The target was a SET domain-containing protein-lysine N-methyltransferase.

Target sequence: MYRIEDQVYAKETGHYGKSLFAKKSFKKDELVFVAFGPIVNQATKYTIPIDYQLKIDPTRPEGNLCKYICHSCEPNLGIRERTLFVAFKDIEKDEEVTVDYAMLGYEYGNELSGEERICHCGRESCRGKLGCYKELLQNLREKYRGYISDYLLKI

Starting minibinder sequence: MTRKERIEKRKELLEGGNYDELIAFLADMKVKRFERVMRKAPNSQEKLDERNEKYEKLDEIDQLKFSIQVNDDDKKDEYLDEIEELLEELD

Predicted structure:
Amino acid sequence: MYRIEDQVYAKETGHYGKSLFAKKSFKKDELVFVAFGPIVNQATKYTIPIDYQLKIDPTRPEGNLCKYICHSCEPNLGIRERTLFVAFKDIEKDEEVTVDYAMLGYEYGNELSGEERICHCGRESCRGKLGCYKELLQNLREKYRGYISDYLLKI
Amino acid sequence: MTRKERIEKRKELLEGGNYDELIAFLADMKVKRFERVMRKAPNSQEKLDERNEKYEKLDEIDQLKFSIQVNDDDKKDEYLDEIEELLEELD
């Protein structure tokens, strides 16, 4: 039986809170976890978009690991359907798992300040900002083909 | 596709042991229901709560699909029956 706690775990990564890490290795395209939580219509810094006006609130129930998924400009996760987090490339046990937020969200509203939109992933190809699909360049849309949430593909 | 045709196809895919194709078939059925549930944006908390009731069923389908894929027990037929029940409830 699938349980998210058999797939990933949360760990403190410094001053800015917890991130998710692989509990075992995953091969490219393997399912890593399923996003879950109540559907809400107001974005917060934790919400996971599944439509233009609908989000998953991963702060509920208590202990929901989904709220710890972090952005990277060089992600190792992608999205299938709207809620499935799959390996975008091979992942080793204990490696941080990350997604490019541009695979999930169309644009930011008031839920993040300008400073909160700054990306500190530290990757060589860092774009300096947390991603959104509206601003995602065509070469990255092609790179992420098959790993972008379905609702974004209907724009 | 009728309910009978869906059940027959999922049995064939399970017996063939190609779980990737089985998961893709189930995903197609779930996505159709998901799109129907999400088609109209809710404009009130009451409509959002109604949407959550249906979404809980969609979420359960995804978890059952994932349980089939990880292949950690002999209950795949049981998971498939539960998925079909949930799909029918969303029709």

All structures and effects on binding described here were computed predictions, not measurements.

The first mutant, F66H, replaced a phenylalanine in the binder's third helix that lay against the target's Tyr2, Leu31 and Val34. Predicted binding was diminished. The binder shifted, and His66 hydrogen-bonded to the backbone of target Asp29 while touching Leu84 and Val86. The smaller, polar imidazole probably suited the original hydrophobic patch less well.

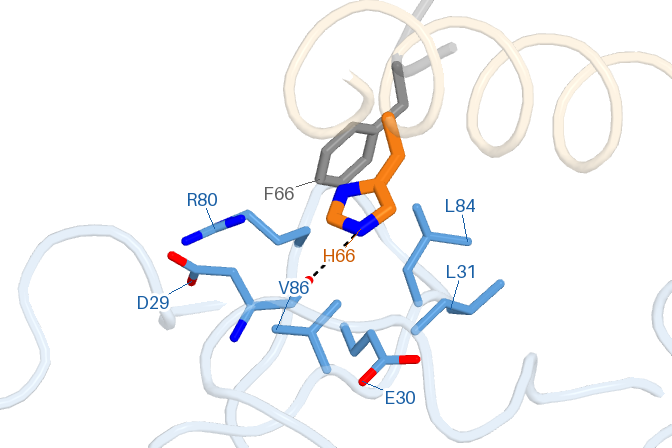
F66H near target Asp29, Leu31, Leu84 and Val86, with the old binder overlaid on the new pose, the old side chain gray, the new one orange and target residues blue. Here and below, any dashes link polar atoms that lie close in one sampled model; the description keeps to bonds found in a majority of the models.

M38V/D59L/Y79F altered a methionine resting on target Ile50 and Leu54, an aspartate grazing target Val34, Ala35 and Phe36, and a tyrosine against target Met1. Following these replacements, the binder was predicted to bind less tightly. It could not be placed reliably. Valine may have lacked methionine's reach, but the three effects could not be separated.

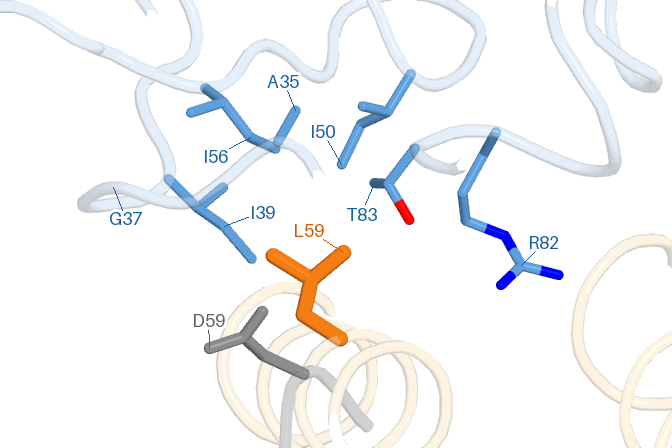
D59L near target Ala35, Gly37, Arg82 and Thr83.

D72G removed the side chain of a binder loop aspartate that had no lasting contact with the target. Compared with the starting design, the mutant bound more tightly in the prediction, and it became the best design so far. Gly72 made no steady contact either, although binder Phe34 now reached target Thr83. The contacts offered little explanation; glycine may have let the loop turn more easily.

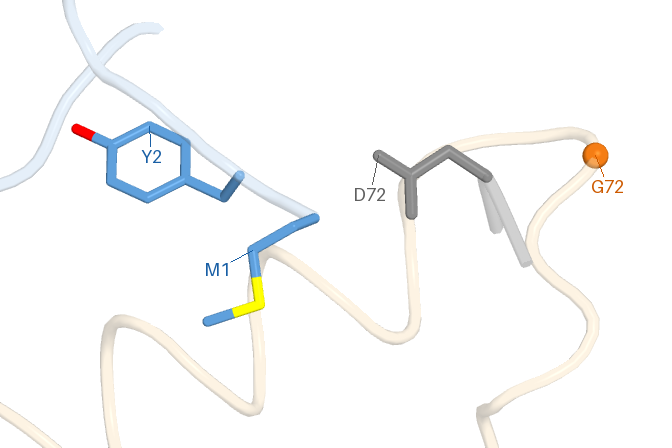
D72G with target Met1 and Tyr2.

E35F/N43D/Y55F changed a glutamate salt-bridged to target Lys154, a loop asparagine without steady contacts, and a tyrosine lying on target Ile39 and Ile56. This mutant was expected to bind much worse than the best design so far. No dependable binding arrangement emerged. Phenylalanine could not replace the ion pair, which was one possible cause.

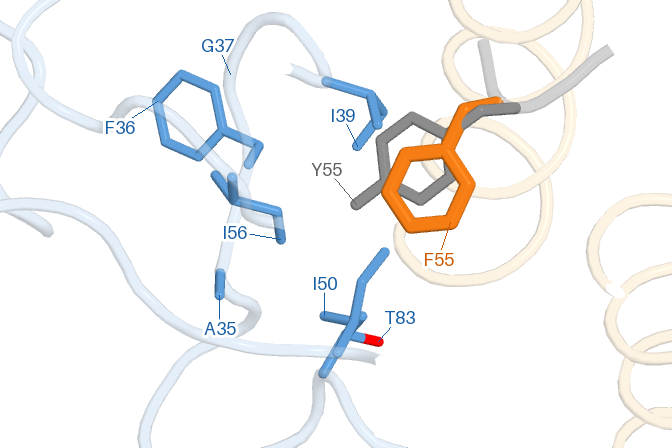
Y55F among target Ile39, Ile50, Ile56 and Thr83.

Y55P/D62N/F66Q changed three residues of the third helix. Besides Tyr55, these were Asp62, which touched target Val34 and Leu84 and hydrogen-bonded to Thr83 near Glu81, and Phe66, which covered target Tyr2, Leu31, Phe33, Val34 and Leu84. Modelled binding moved downward. The binder sat differently, with Pro55 disengaged, Asn62 on target Tyr2 and Gln66 on target Met1 and Arg3. Losing two aromatic rings and placing proline within a helix could each have contributed.

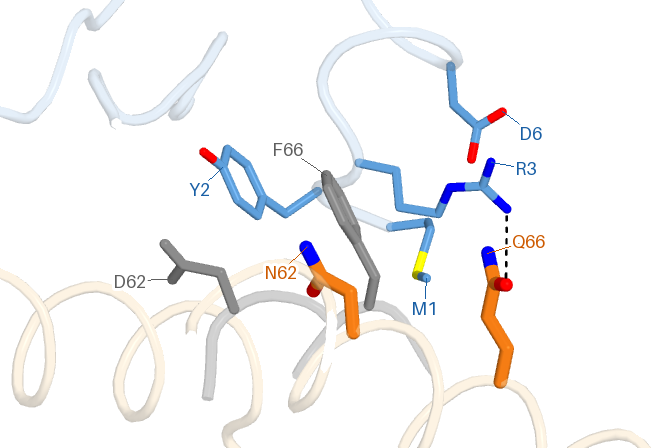
F66Q and D62N near target Met1, Tyr2 and Arg3, with the old binder overlaid on the new pose.

F66H was then made in the design carrying Gly72, again replacing the ring on the hydrophobic patch around target Leu31. Predicted binding was greatly diminished. His66 once more found the backbone of target Asp29, and the displaced binder lost the salt bridge from its Lys30 to target Glu81 and the contact of its Met38 with target Ile50. Phe66 thus appeared to hold distant parts of the interface in register.

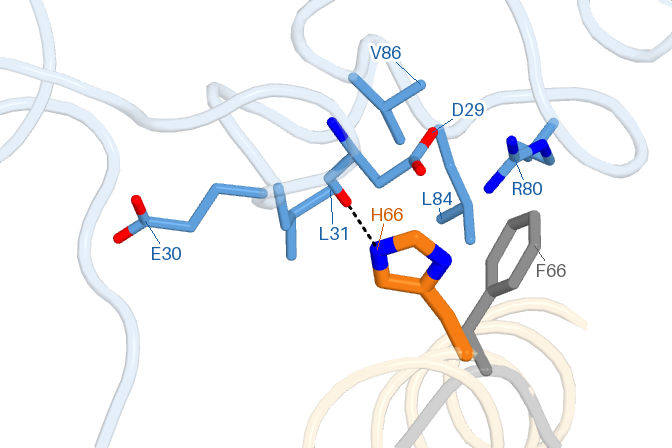
F66H near target Asp29, Leu31 and Leu84, with the old binder overlaid on the new pose.

Y79A truncated the tyrosine in the binder's fourth helix that touched target Met1. After this replacement, the binder was predicted to bind far less tightly. Ala79 made no steady contact, and binder Ser67 also lost its side-chain contact with Met1. The tyrosine may have helped shape the site that received the target's first residue.

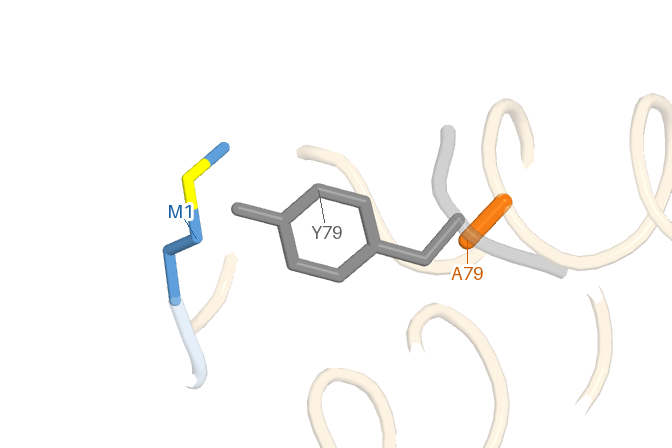
Y79A beside target Met1.

A27Y/E35D/R51N replaced an alanine skimming target Glu81, the glutamate paired with target Lys154, and an arginine just reaching target Leu54. Against the best design so far, the mutant was computed to bind more weakly. Tyr27 leaned on target Glu81 and hydrogen-bonded to Asp150, Asp35 kept the salt bridge, and Asn51 made no steady contact. Binder Phe34, Pro42 and Leu48 lost their respective contacts with target Thr83, Leu54 and Ile39, which may have outweighed the new hydrogen bonds.

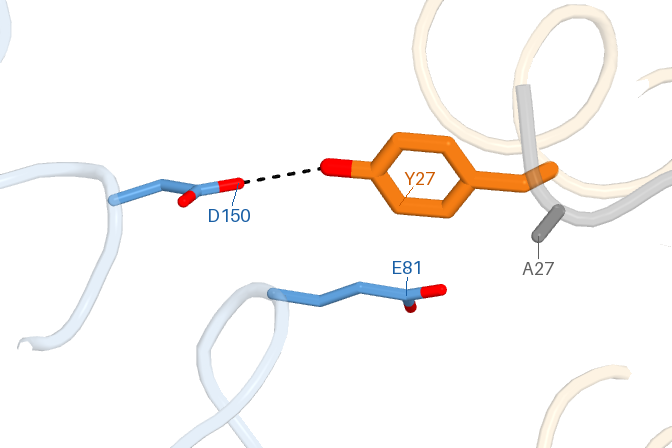
A27Y with target Glu81 and Asp150.

S67I replaced a third-helix serine that touched target Met1 and hydrogen-bonded to the backbone of Tyr2. The predicted result was much poorer binding, with no trustworthy placement of the binder. Isoleucine had no hydroxyl to offer the backbone, and its branched bulk probably crowded the site.

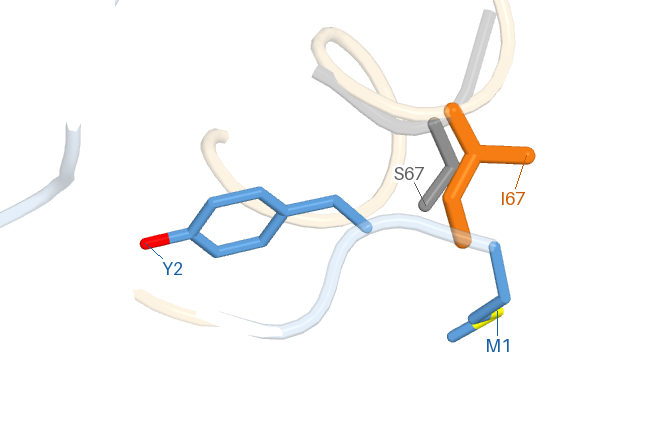
S67I near target Met1 and Tyr2, with the mutant overlaid on the earlier design's pose.

A27G/K30R/S67T altered the same serine, the alanine near target Glu81, and the lysine salt-bridged to that glutamate. In the model, binding fell sharply. Thr67 preserved the serine's contacts, whereas Arg30 only brushed target Glu81 and Thr83, and Gly27 remained marginal. The lost ion pair, a helix loosened by glycine, or threonine's extra methyl group could each have been responsible.

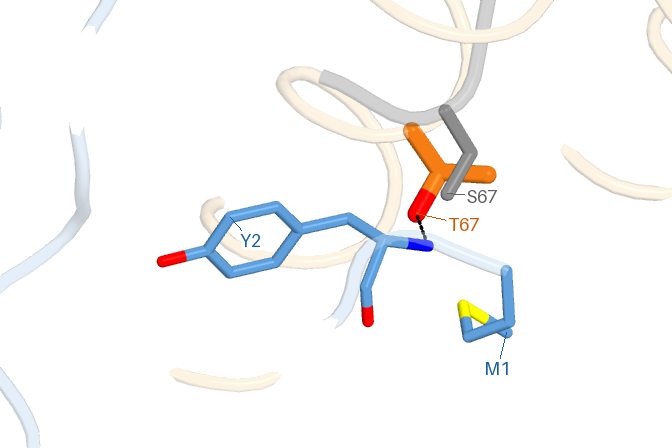
S67T with target Met1 and Tyr2.

S67Y placed an aromatic ring where serine had met target Met1 and the Tyr2 backbone. Predicted binding was severely reduced, and the binder's position became uncertain. Tyrosine had a hydroxyl but held it much farther from the helix. Together with the isoleucine result, this suggested room for only a small side chain.

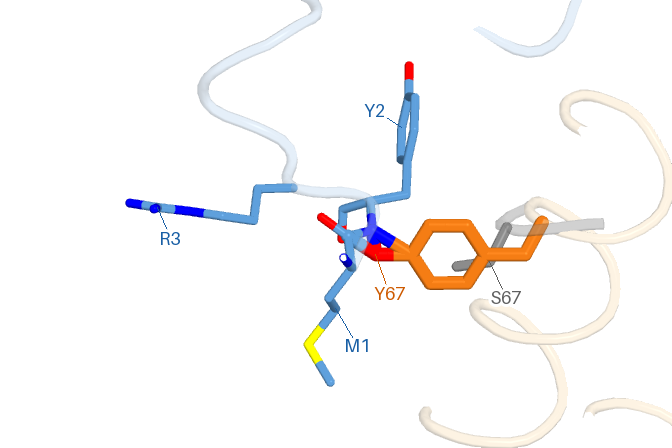
S67Y near target Met1, Tyr2 and Arg3.

K32R/R51V/Y55F changed a lysine without steady target contacts, the arginine at the edge of target Leu54, and the tyrosine on target Ile39 and Ile56. With these replacements, the binder was predicted to bind far more tightly, and all three were carried forward in the new best design so far. Arg32 stayed out of contact, Val51 settled against target Ile39, and Phe55 kept both isoleucines while adding Thr83. Shedding a charge and a hydroxyl plausibly suited this nonpolar surface. No replacement was tested alone, however, and Y55F had also appeared in a much weaker predicted binder.

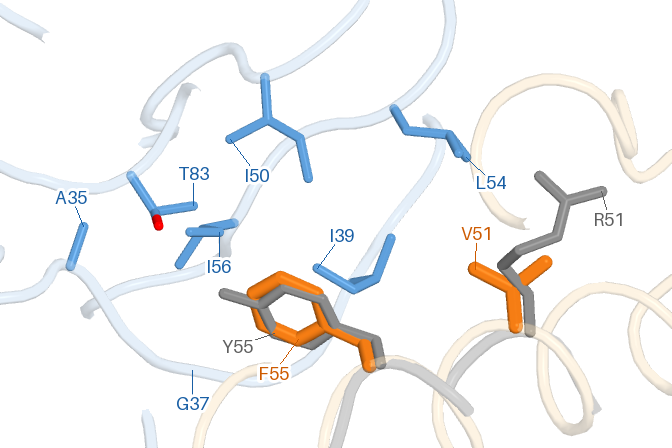
Y55F and R51V among target Ile39, Leu54, Ile56 and Thr83.

K30D/E35F/D59N replaced the lysine paired with target Glu81, the glutamate now paired with both target Arg82 and Lys154, and the aspartate grazing target Val34 to Phe36. Relative to the best design so far, the mutant was much weaker in predicted binding. Asp30 made no steady contact, Phe35 rested on target Arg82, and Asn59 touched target Phe36 and hydrogen-bonded to the Ala35 backbone. These contacts probably could not offset the lost salt bridges and an added negative charge near Glu81.

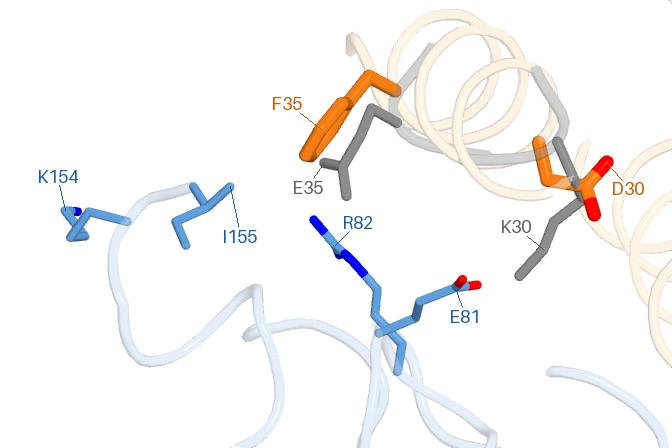
E35F and K30D near target Glu81, Arg82 and Lys154.

E35F/D59N/D81E combined two of those replacements with one at the binder's own Asp81, which had no steady target contact. This mutant was expected to bind worse. Phe35 nestled among target Ile50, Asp51, Leu54 and Arg82, Asn59 repeated its contacts, and the new glutamate stayed disengaged. The salt bridges at position 35 were gone, as was the one from binder Lys30 to target Glu81, and the added packing apparently did not compensate.

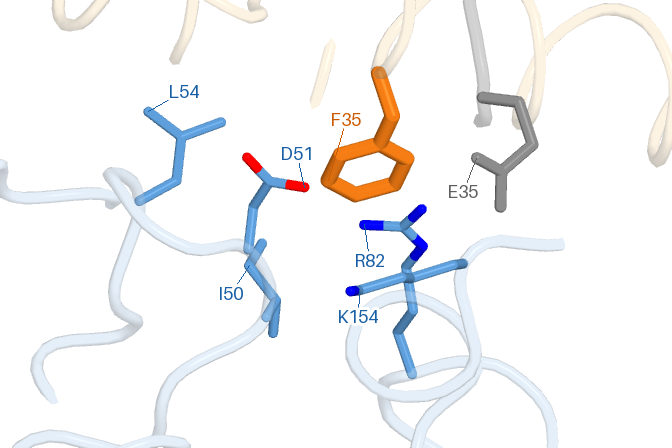
E35F among target Ile50, Asp51, Leu54, Arg82 and Lys154.

A27I/L48Q/N52V altered the alanine near target Glu81 and two binder residues lying on target Ile39, of which Asn52 also hydrogen-bonded to its backbone. Modelled binding dropped steeply, and the complex could not be predicted with assurance. Valine could not form that hydrogen bond, and glutamine made a nonpolar contact polar, though neither effect was separated from that of the bulkier Ile27.

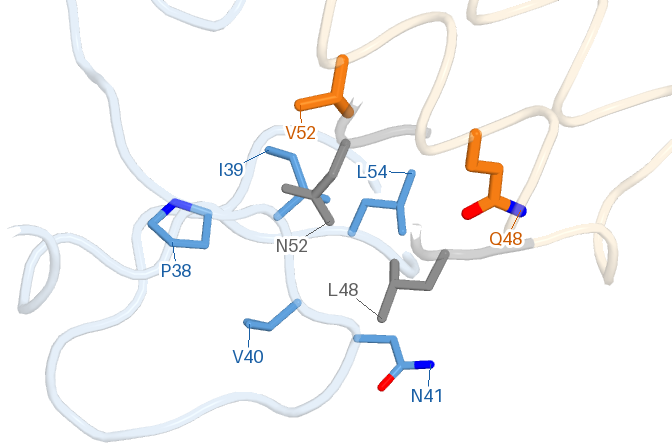
N52V and L48Q near target Ile39, Val40 and Asn41, with the mutant overlaid on the earlier design's pose.

D62A removed a binder carboxylate that touched target Leu84 and sat close to the like-charged target Glu81. Predicted binding was greatly diminished. Ala62 touched Glu81, but the binder shifted, and its Val31, Phe34 and Met38 lost contact with target Glu81, Thr83 and Ile50, respectively. Despite the apparent repulsion, the aspartate seemed to help position the binder, perhaps by organizing its nearby lysines.

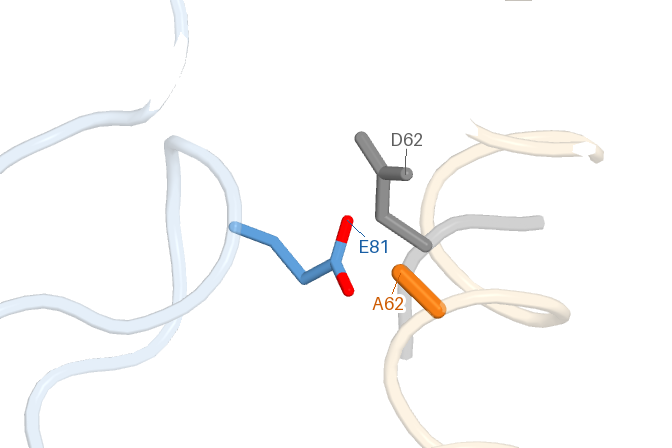
D62A beside target Glu81, with the old binder overlaid on the new pose.

Y79F removed only the hydroxyl from a tyrosine that by now merely grazed target Met1. Following this replacement, the binder was predicted to bind far less tightly, and it had no reliable placement. So slight a contact did not explain the loss. Since alanine had also fared badly, the hydroxyl may have supported the binder's own structure.

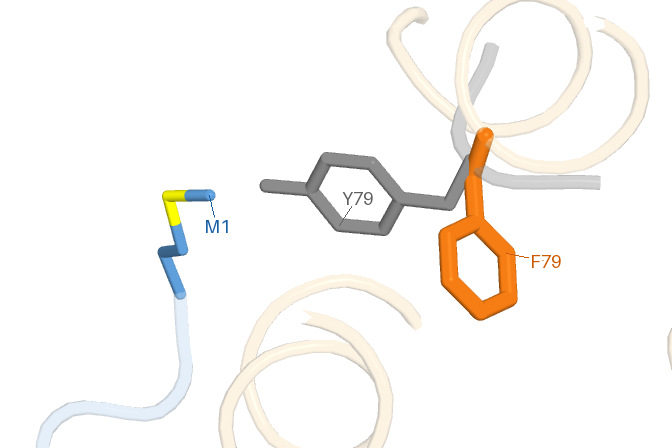
Y79F near target Met1, with the mutant overlaid on the earlier design's pose.

E35F, made alone, replaced the glutamate that bridged target Arg82 and Lys154. Beside the best design so far, the mutant was computed to bind more weakly. Phe35 found no steady contact, and binder Phe34 lost target Thr83. This isolated a cost for a replacement previously seen only in combinations, most likely the loss of charge pairing.

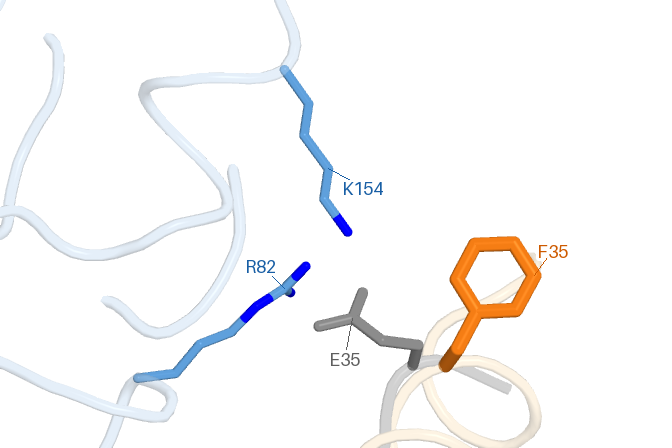
E35F with target Arg82 and Lys154.

The best design overall carried K32R/R51V/Y55F/D72G. It was predicted to bind far better than the starting design, through a confidently modelled interface.

Final sequence: MTRKERIEKRKELLEGGNYDELIAFLADMKVRRFERVMRKAPNSQEKLDEVNEKFEKLDEIDQLKFSIQVNGDDKKDEYLDEIEELLEELD

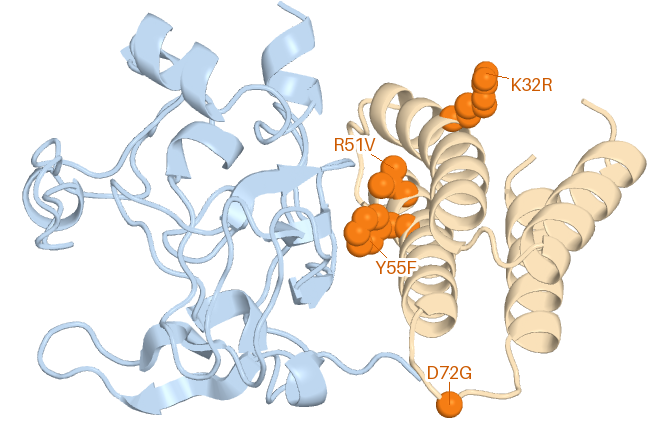
The whole final complex, with the target pale blue, the binder pale orange and the side chains that differ from the start as orange spheres.

The predictions favored nonpolar binder side chains over the target's hydrophobic patches: Phe66 on Tyr2 and Leu31, Met38 on Ile50 and Leu54, and Leu48, Val51 and Phe55 around Ile39, with binder Asn52 bonding to its backbone. Of these, only Phe66 was tested alone. Between the patches they favored complementary charges, with binder Lys30 and Lys65 facing target Glu81, and binder Glu35 facing target Arg82 and Lys154. Near the target's N-terminus they favored a small hydroxyl side chain at binder position 67, tyrosine at 79 and glycine in the loop at 72.

They disfavored polar replacements for binder Phe66, bulk at 67 and an aromatic ring in place of Glu35. They also argued against trimming binder Asp62 or Tyr79, although one looked repulsive and the other peripheral. New contacts were a poor guide to predicted binding when they came at the expense of established ones.